Design review of a minibinder against Protein NATD1

The binder covered an exposed strand edge and the neighbouring helix face of Protein NATD1 from Rhabditomorpha, a surface of open backbone, nonpolar patches and charged side chains. All structures were predicted, and every effect reported here was computed from them rather than measured.

Target sequence: FPHLGNGSAAKLCYDELPGRILDFVHTETPPDQQGKGVARMLVKEGFKYAAENKFKIRPTCPYVAKYATEMATEDERKLLTTYRDLA

Starting binder, 76 residues: DDEEEAELERLARRVIRRFGGGRFELRRRRGELTFTLEDASPEAMRAVLRVVDRFRSSRSRARRRITFELFPRPRR

Modelled complex:
Amino acid sequence: FPHLGNGSAAKLCYDELPGRILDFVHTETPPDQQGKGVARMLVKEGFKYAAENKFKIRPTCPYVAKYATEMATEDERKLLTTYRDLA
Amino acid sequence: DDEEEAELERLARRVIRRFGGGRFELRRRRGELTFTLEDASPEAMRAVLRVVDRFRSSRSRARRRITFELFPRPRR
């Protein structure tokens, strides 16, 4: 059974920091078994969780930073510790 | 302490079953919790995080690291 789980899992890892901050430190995208976009969906669910519970997100993971720049809605971007009000 | 963690695992398992998930494991190490879910949707992660939030200790000064691992349905 050594074939299950190795390199196939979608992963999201975060640290709980003081001040209600979730530091998204690591993501992994499975190469072939869960299809395209599972890691993106996990990140999106993490943002929903943070919004519901009044956390901010530190986008330490490069993928999460890219998500924040390229895919996130404005409401999602406002959850970032790096958010700048550009209006 | 051990009772809180057993309750966390029990509740997380109930939540995961509602999302049609298969195998579930919780591993605990110093300051780290890893939730491993088989054949569960990404929405299950958020539901489990709500359970985790209910068990957050206000006295803890240690940073807690949470990892979710979603594995696909195993092939036979």

The binder's third strand paired with the target backbone at A10, L12, Y14 and E16, while its second helix lay against the target helix. This design served as the first lead.

The first design was R46Q+L49H. In the second helix, R46 had formed salt bridges with target E45 and E52, and L49 had rested against target Y14 and Y49. With this pair, affinity was predicted to fall sharply. No reliable pose emerged. Losing the charge pairs or putting a polar ring in a nonpolar contact could each have been responsible, and the pair was dropped.

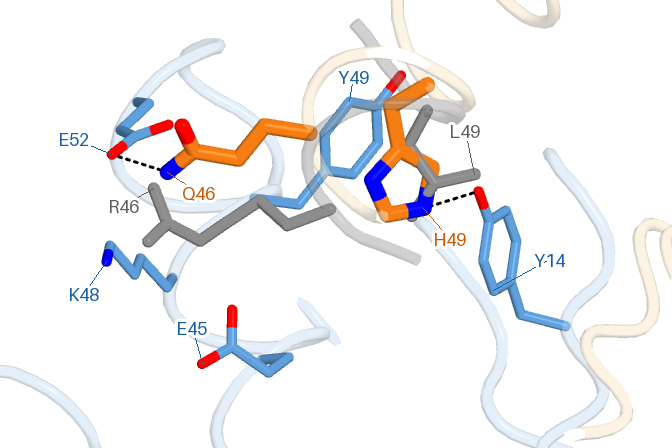
R46Q+L49H near target Y14, E45, K48, Y49 and E52, with old side chains gray, new ones orange and target residues blue. The close-ups each come from a single predicted structure, whose polar contacts are dashed; the text counts only contacts that most of the models share.

E25R reversed a charge on the binder's first strand, where E25 had no consistent target contact. The edit disfavored predicted binding. R25 reached target F1, while binder R64 and R65 lost packing against target E16 and C13. A peripheral contact may have come at the expense of the paired strand, and the starting design remained the current lead.

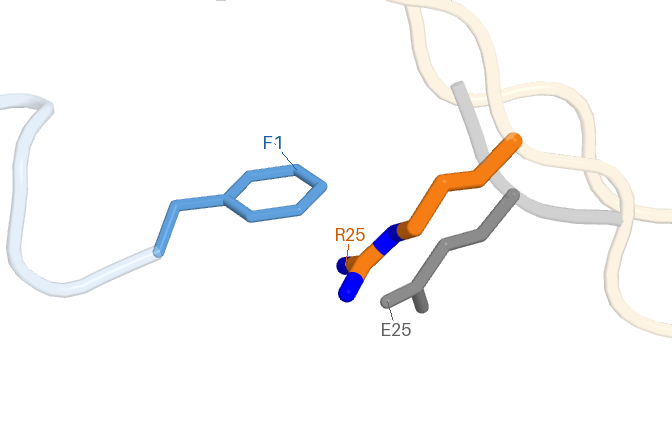
E25R with target F1.

F68Y added a hydroxyl in the third strand, where F68 had made a backbone hydrogen bond with target L12. As I read the prediction, it was a large loss for binding. The complex could not be placed with confidence, and the edit was discarded. Tyrosine has the same backbone, so the hydroxyl may have been too polar or bulky for its surroundings.

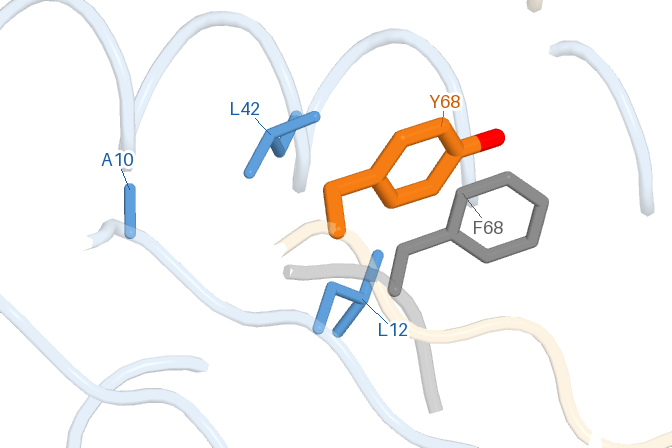
F68Y with target A10, L12 and L42.

D53H changed a second-helix aspartate that had only grazed target Y49, N53 and F55. It left the modelled hold on the target far tighter and became the current lead. H53 hydrogen-bonded to target Y14 and packed against target Y49, suggesting that a polar ring suited these tyrosines better than a short acid. The pose also shifted: binder L49 met target L42 and E45, and binder R50 paired with E45, while binder P42 and M45 gave up contacts on the target helix.

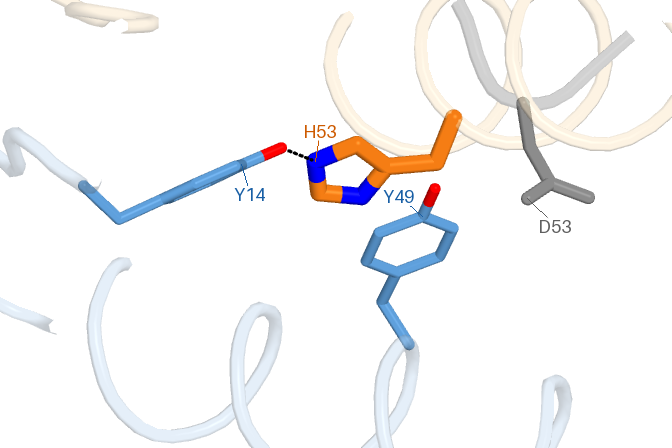
D53H with target Y14 and Y49, the old binder laid onto the new pose.

Next came P42L+F71R. Binder P42, in the second helix, had brushed target V38 and M41, and F71, in the third strand, had lain on target S8 and A9. With both edits, predicted binding held steady. The new leucine packed on V38 and M41 and R71 kept A9, but binder R63 lost target E16, L17 and P18. Gains and losses may have cancelled, and neither edit was kept.

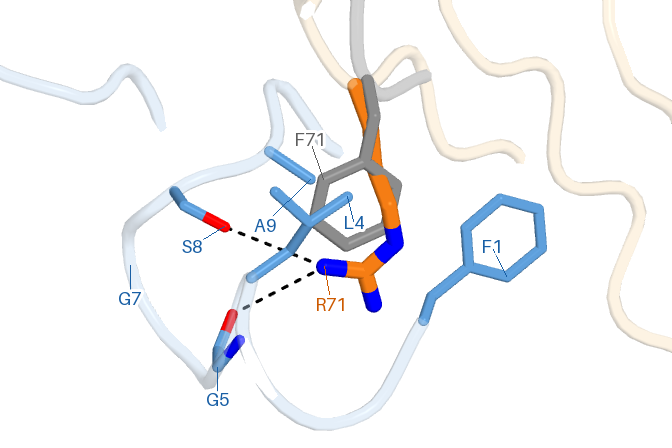
F71R with target F1, L4, G5, G7, S8 and A9.

E25R+L49V was then built on the current lead, in which binder E25 had touched target F1 and binder L49 had touched target L42 and E45. Affinity was predicted to increase, and the pair was carried forward alongside D53H. R25 had no lasting contact, and V49 kept only E45. Elsewhere, binder M45 gained target V38, P72 gained target Q34, and F68 traded target Y14 for L42. The smaller valine may have let the surfaces settle together, but neither edit was tested alone on this background.

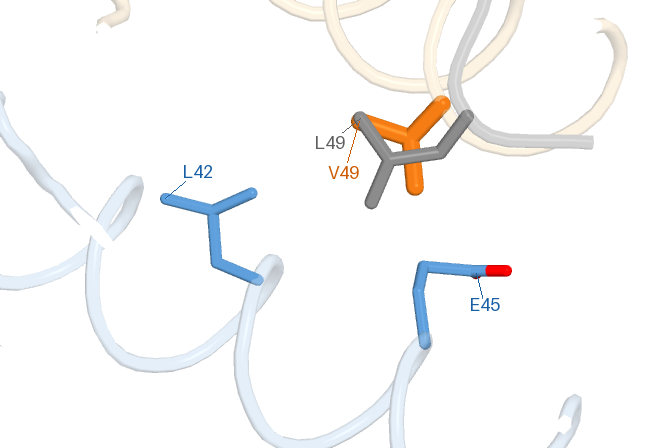
L49V with target L42 and E45.

R75S shortened a residue in the binder's tail that had leaned on target Q34. Its influence on predicted binding was neutral, and it was not adopted. S75 made no stable contact, so the arginine's contact had probably been worth little.

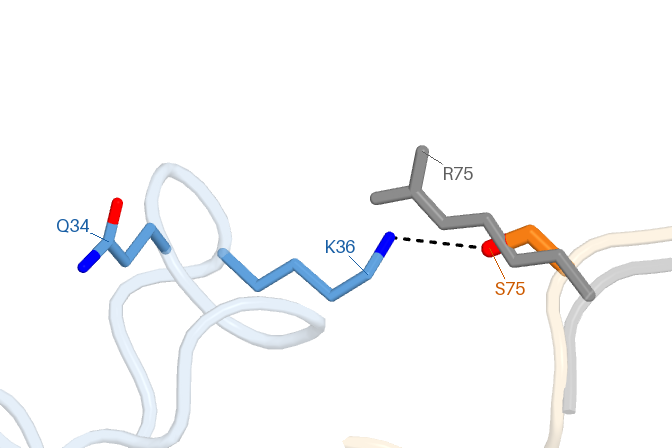
R75S with target Q34 and K36.

R64I altered the start of the third strand, where R64 had hydrogen-bonded with target E16. To my eye, the prediction made it a non-event for binding, and the current lead stood. I64 kept the backbone pairing and packed on E16, although another hydrogen bond to that residue disappeared. The main chain seemed to matter more here than the positive charge.

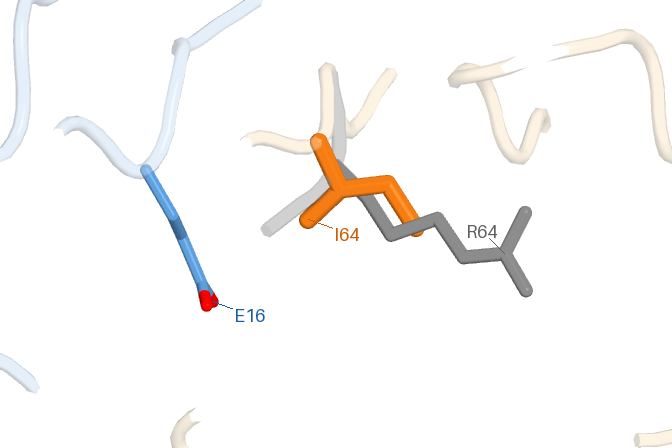
R64I with target E16.

H53L replaced the histidine that had hydrogen-bonded to target Y14 and rested on target Y49. It left the computed grip much looser and was rejected. L53 still touched Y49 and added target E45, but leucine has no side-chain donor or acceptor for Y14. Nonpolar contact alone apparently could not stand in for the polar ring.

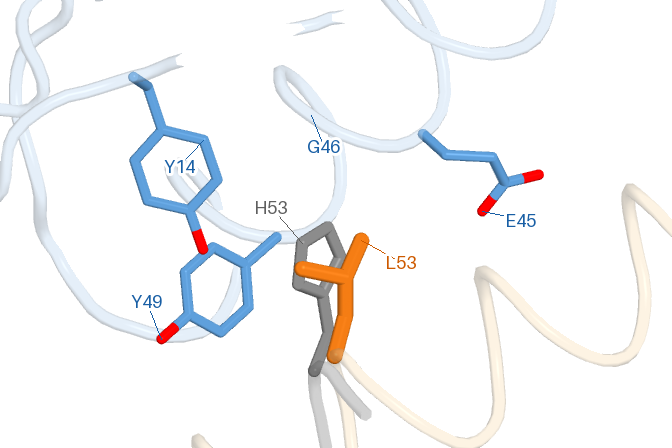
H53L with target Y14, E45, G46 and Y49.

M45F+H53R changed two second-helix residues: M45 had packed on target V38, and H53 had engaged target Y14 and Y49. With these edits, predicted binding weakened greatly, and they were set aside. No dependable pose was found. The rigid phenylalanine might have crowded the target helix, or arginine might have fitted the tyrosines poorly, but this design could not separate the two.

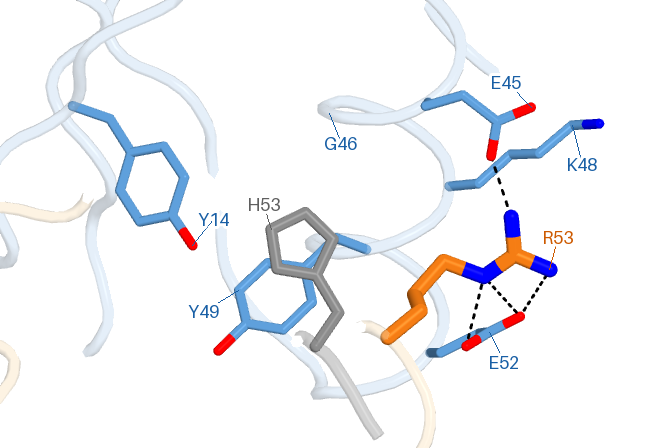
H53R with target Y14, E45, G46, K48, Y49 and E52.

E69Q neutralized a third-strand glutamate that had formed a salt bridge with target K11. Affinity was expected to stay put, so the current lead was retained. Q69 only skimmed target A9, A10 and K11. The bridge had probably contributed little, as is common for charge pairs open to water.

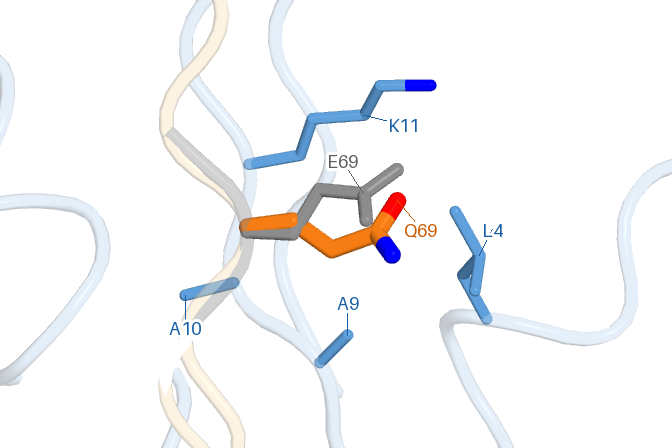
E69Q with target L4, A9, A10 and K11.

In R64K+R73Y, the old arginines had made hydrogen bonds involving backbone, R64 with target E16 and R73, in the tail, with target Q34. The pair worked against modelled binding and was not kept. K64 preserved the strand pairing but lost the other bond to E16, and Y73 had no settled contact. Binder P72 also slipped from target Q34 to Q33, and binder R63 lost E16 and L17. The earlier tolerance of isoleucine at 64 cast suspicion on R73Y, without isolating it.

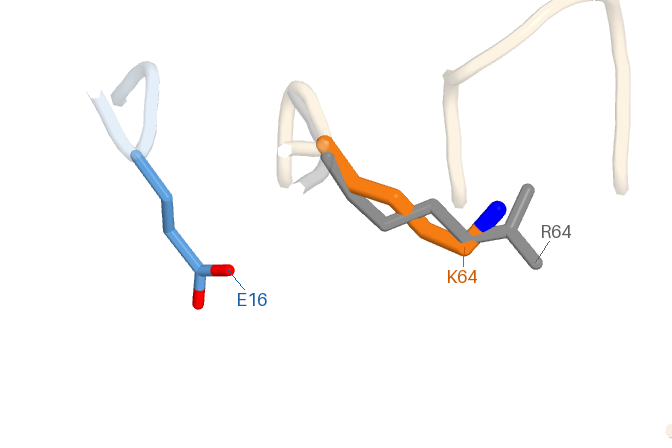
R64K with target E16.

T67L enlarged a third-strand residue that had sat against target C13. I read the computed result as no real change for binding, and the edit was left out. L67 touched the same cysteine, and binder R25 picked up target F1. The extra nonpolar bulk seemed to find no pocket to fill.

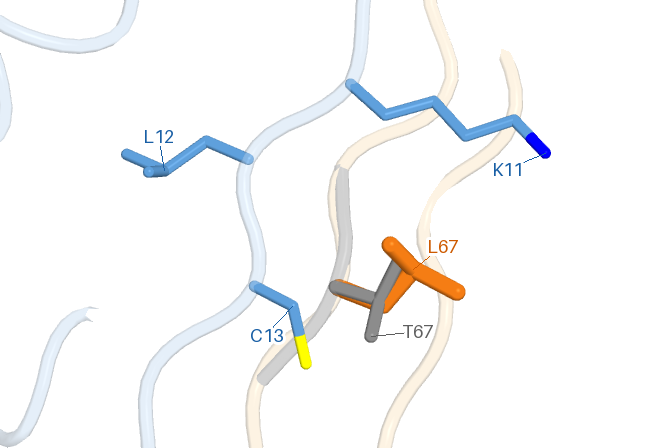
T67L with target K11, L12 and C13.

I66V trimmed a third-strand residue that had both paired with the backbone of target Y14 and packed against it. The predicted hold stayed as it was, as did the current lead. V66 kept both interactions, suggesting that either branched, strand-friendly side chain was enough.

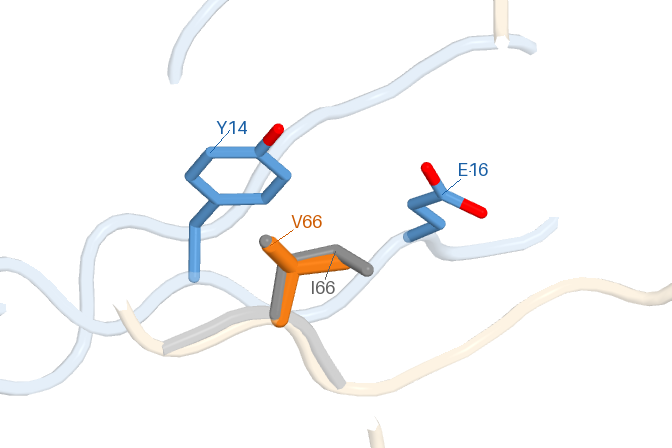
I66V with target Y14 and E16.

E69D shortened the binder glutamate that had paired with target K11 while keeping its charge. With this edit, modelled binding was essentially unchanged, and it was not taken up. D69 made only glancing contact with target A9, A10 and K11. Like the glutamine, it indicated that the salt bridge was dispensable.

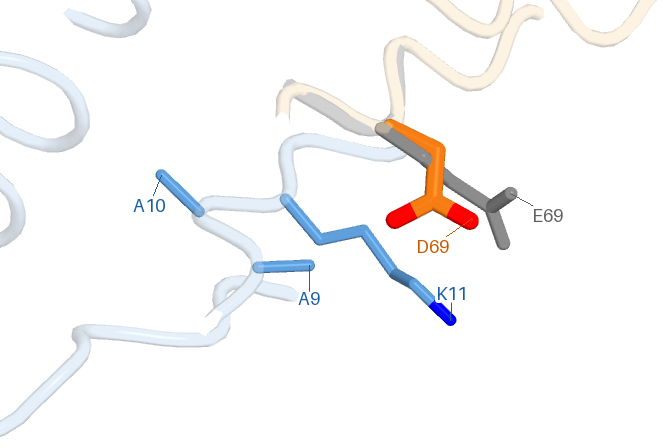
E69D with target A9, A10 and K11.

H53R+F71V replaced the histidine facing target Y14 and Y49 and the phenylalanine lying across target G7, S8 and A9. Affinity was predicted to drop steeply, and the pair was discarded. R53 formed salt bridges with target E45 and E52 and packed on K48 and Y49, but lacked the Y14 hydrogen bond. V71 touched target L4 and A9. Neither edit was isolated, though every design that replaced H53 fared much worse, which pointed to the lost histidine.

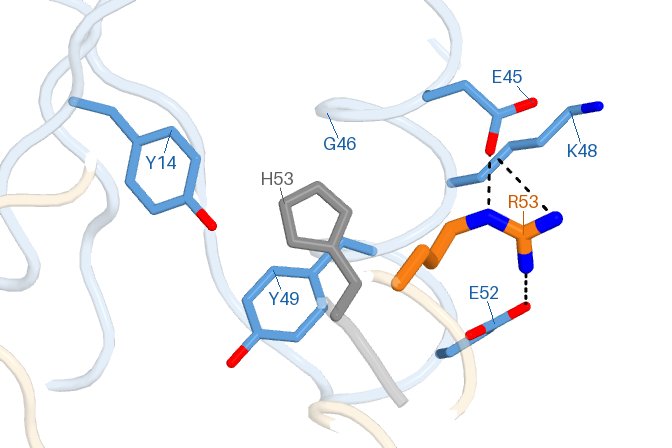
H53R with target Y14, E45, G46, K48, Y49 and E52.

The best design overall was E25R+L49V+D53H, with a confidently modelled interface and far better predicted binding than the start.

Final binder: DDEEEAELERLARRVIRRFGGGRFRLRRRRGELTFTLEDASPEAMRAVVRVVHRFRSSRSRARRRITFELFPRPRR

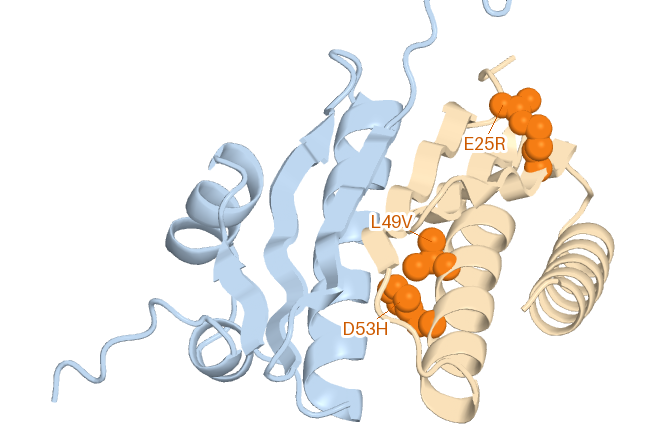
The final complex, with the target pale blue, the binder pale orange and side chains that differ from the start as orange spheres.

For this target, the predictions favored a binder strand paired through positions 64, 66, 68 and 70 with target E16, Y14, L12 and A10, and a helix presenting histidine at 53 to target Y14 and Y49. They favored phenylalanine over tyrosine at 68, near target L42, and accepted isoleucine or valine at 66. The best model also had a small nonpolar residue at 49, M45 on target V38, R46 and R50 beside target E45, and R73 bonded to target Q34, though these were never tested singly. Binder positions 64, 67, 69 and 75 tolerated the single edits tried, with no predicted gain. The predictions argued against aspartate, leucine and probably arginine at 53, against R46Q with L49H, and against trading the Y14 hydrogen bond for more packing or salt bridges.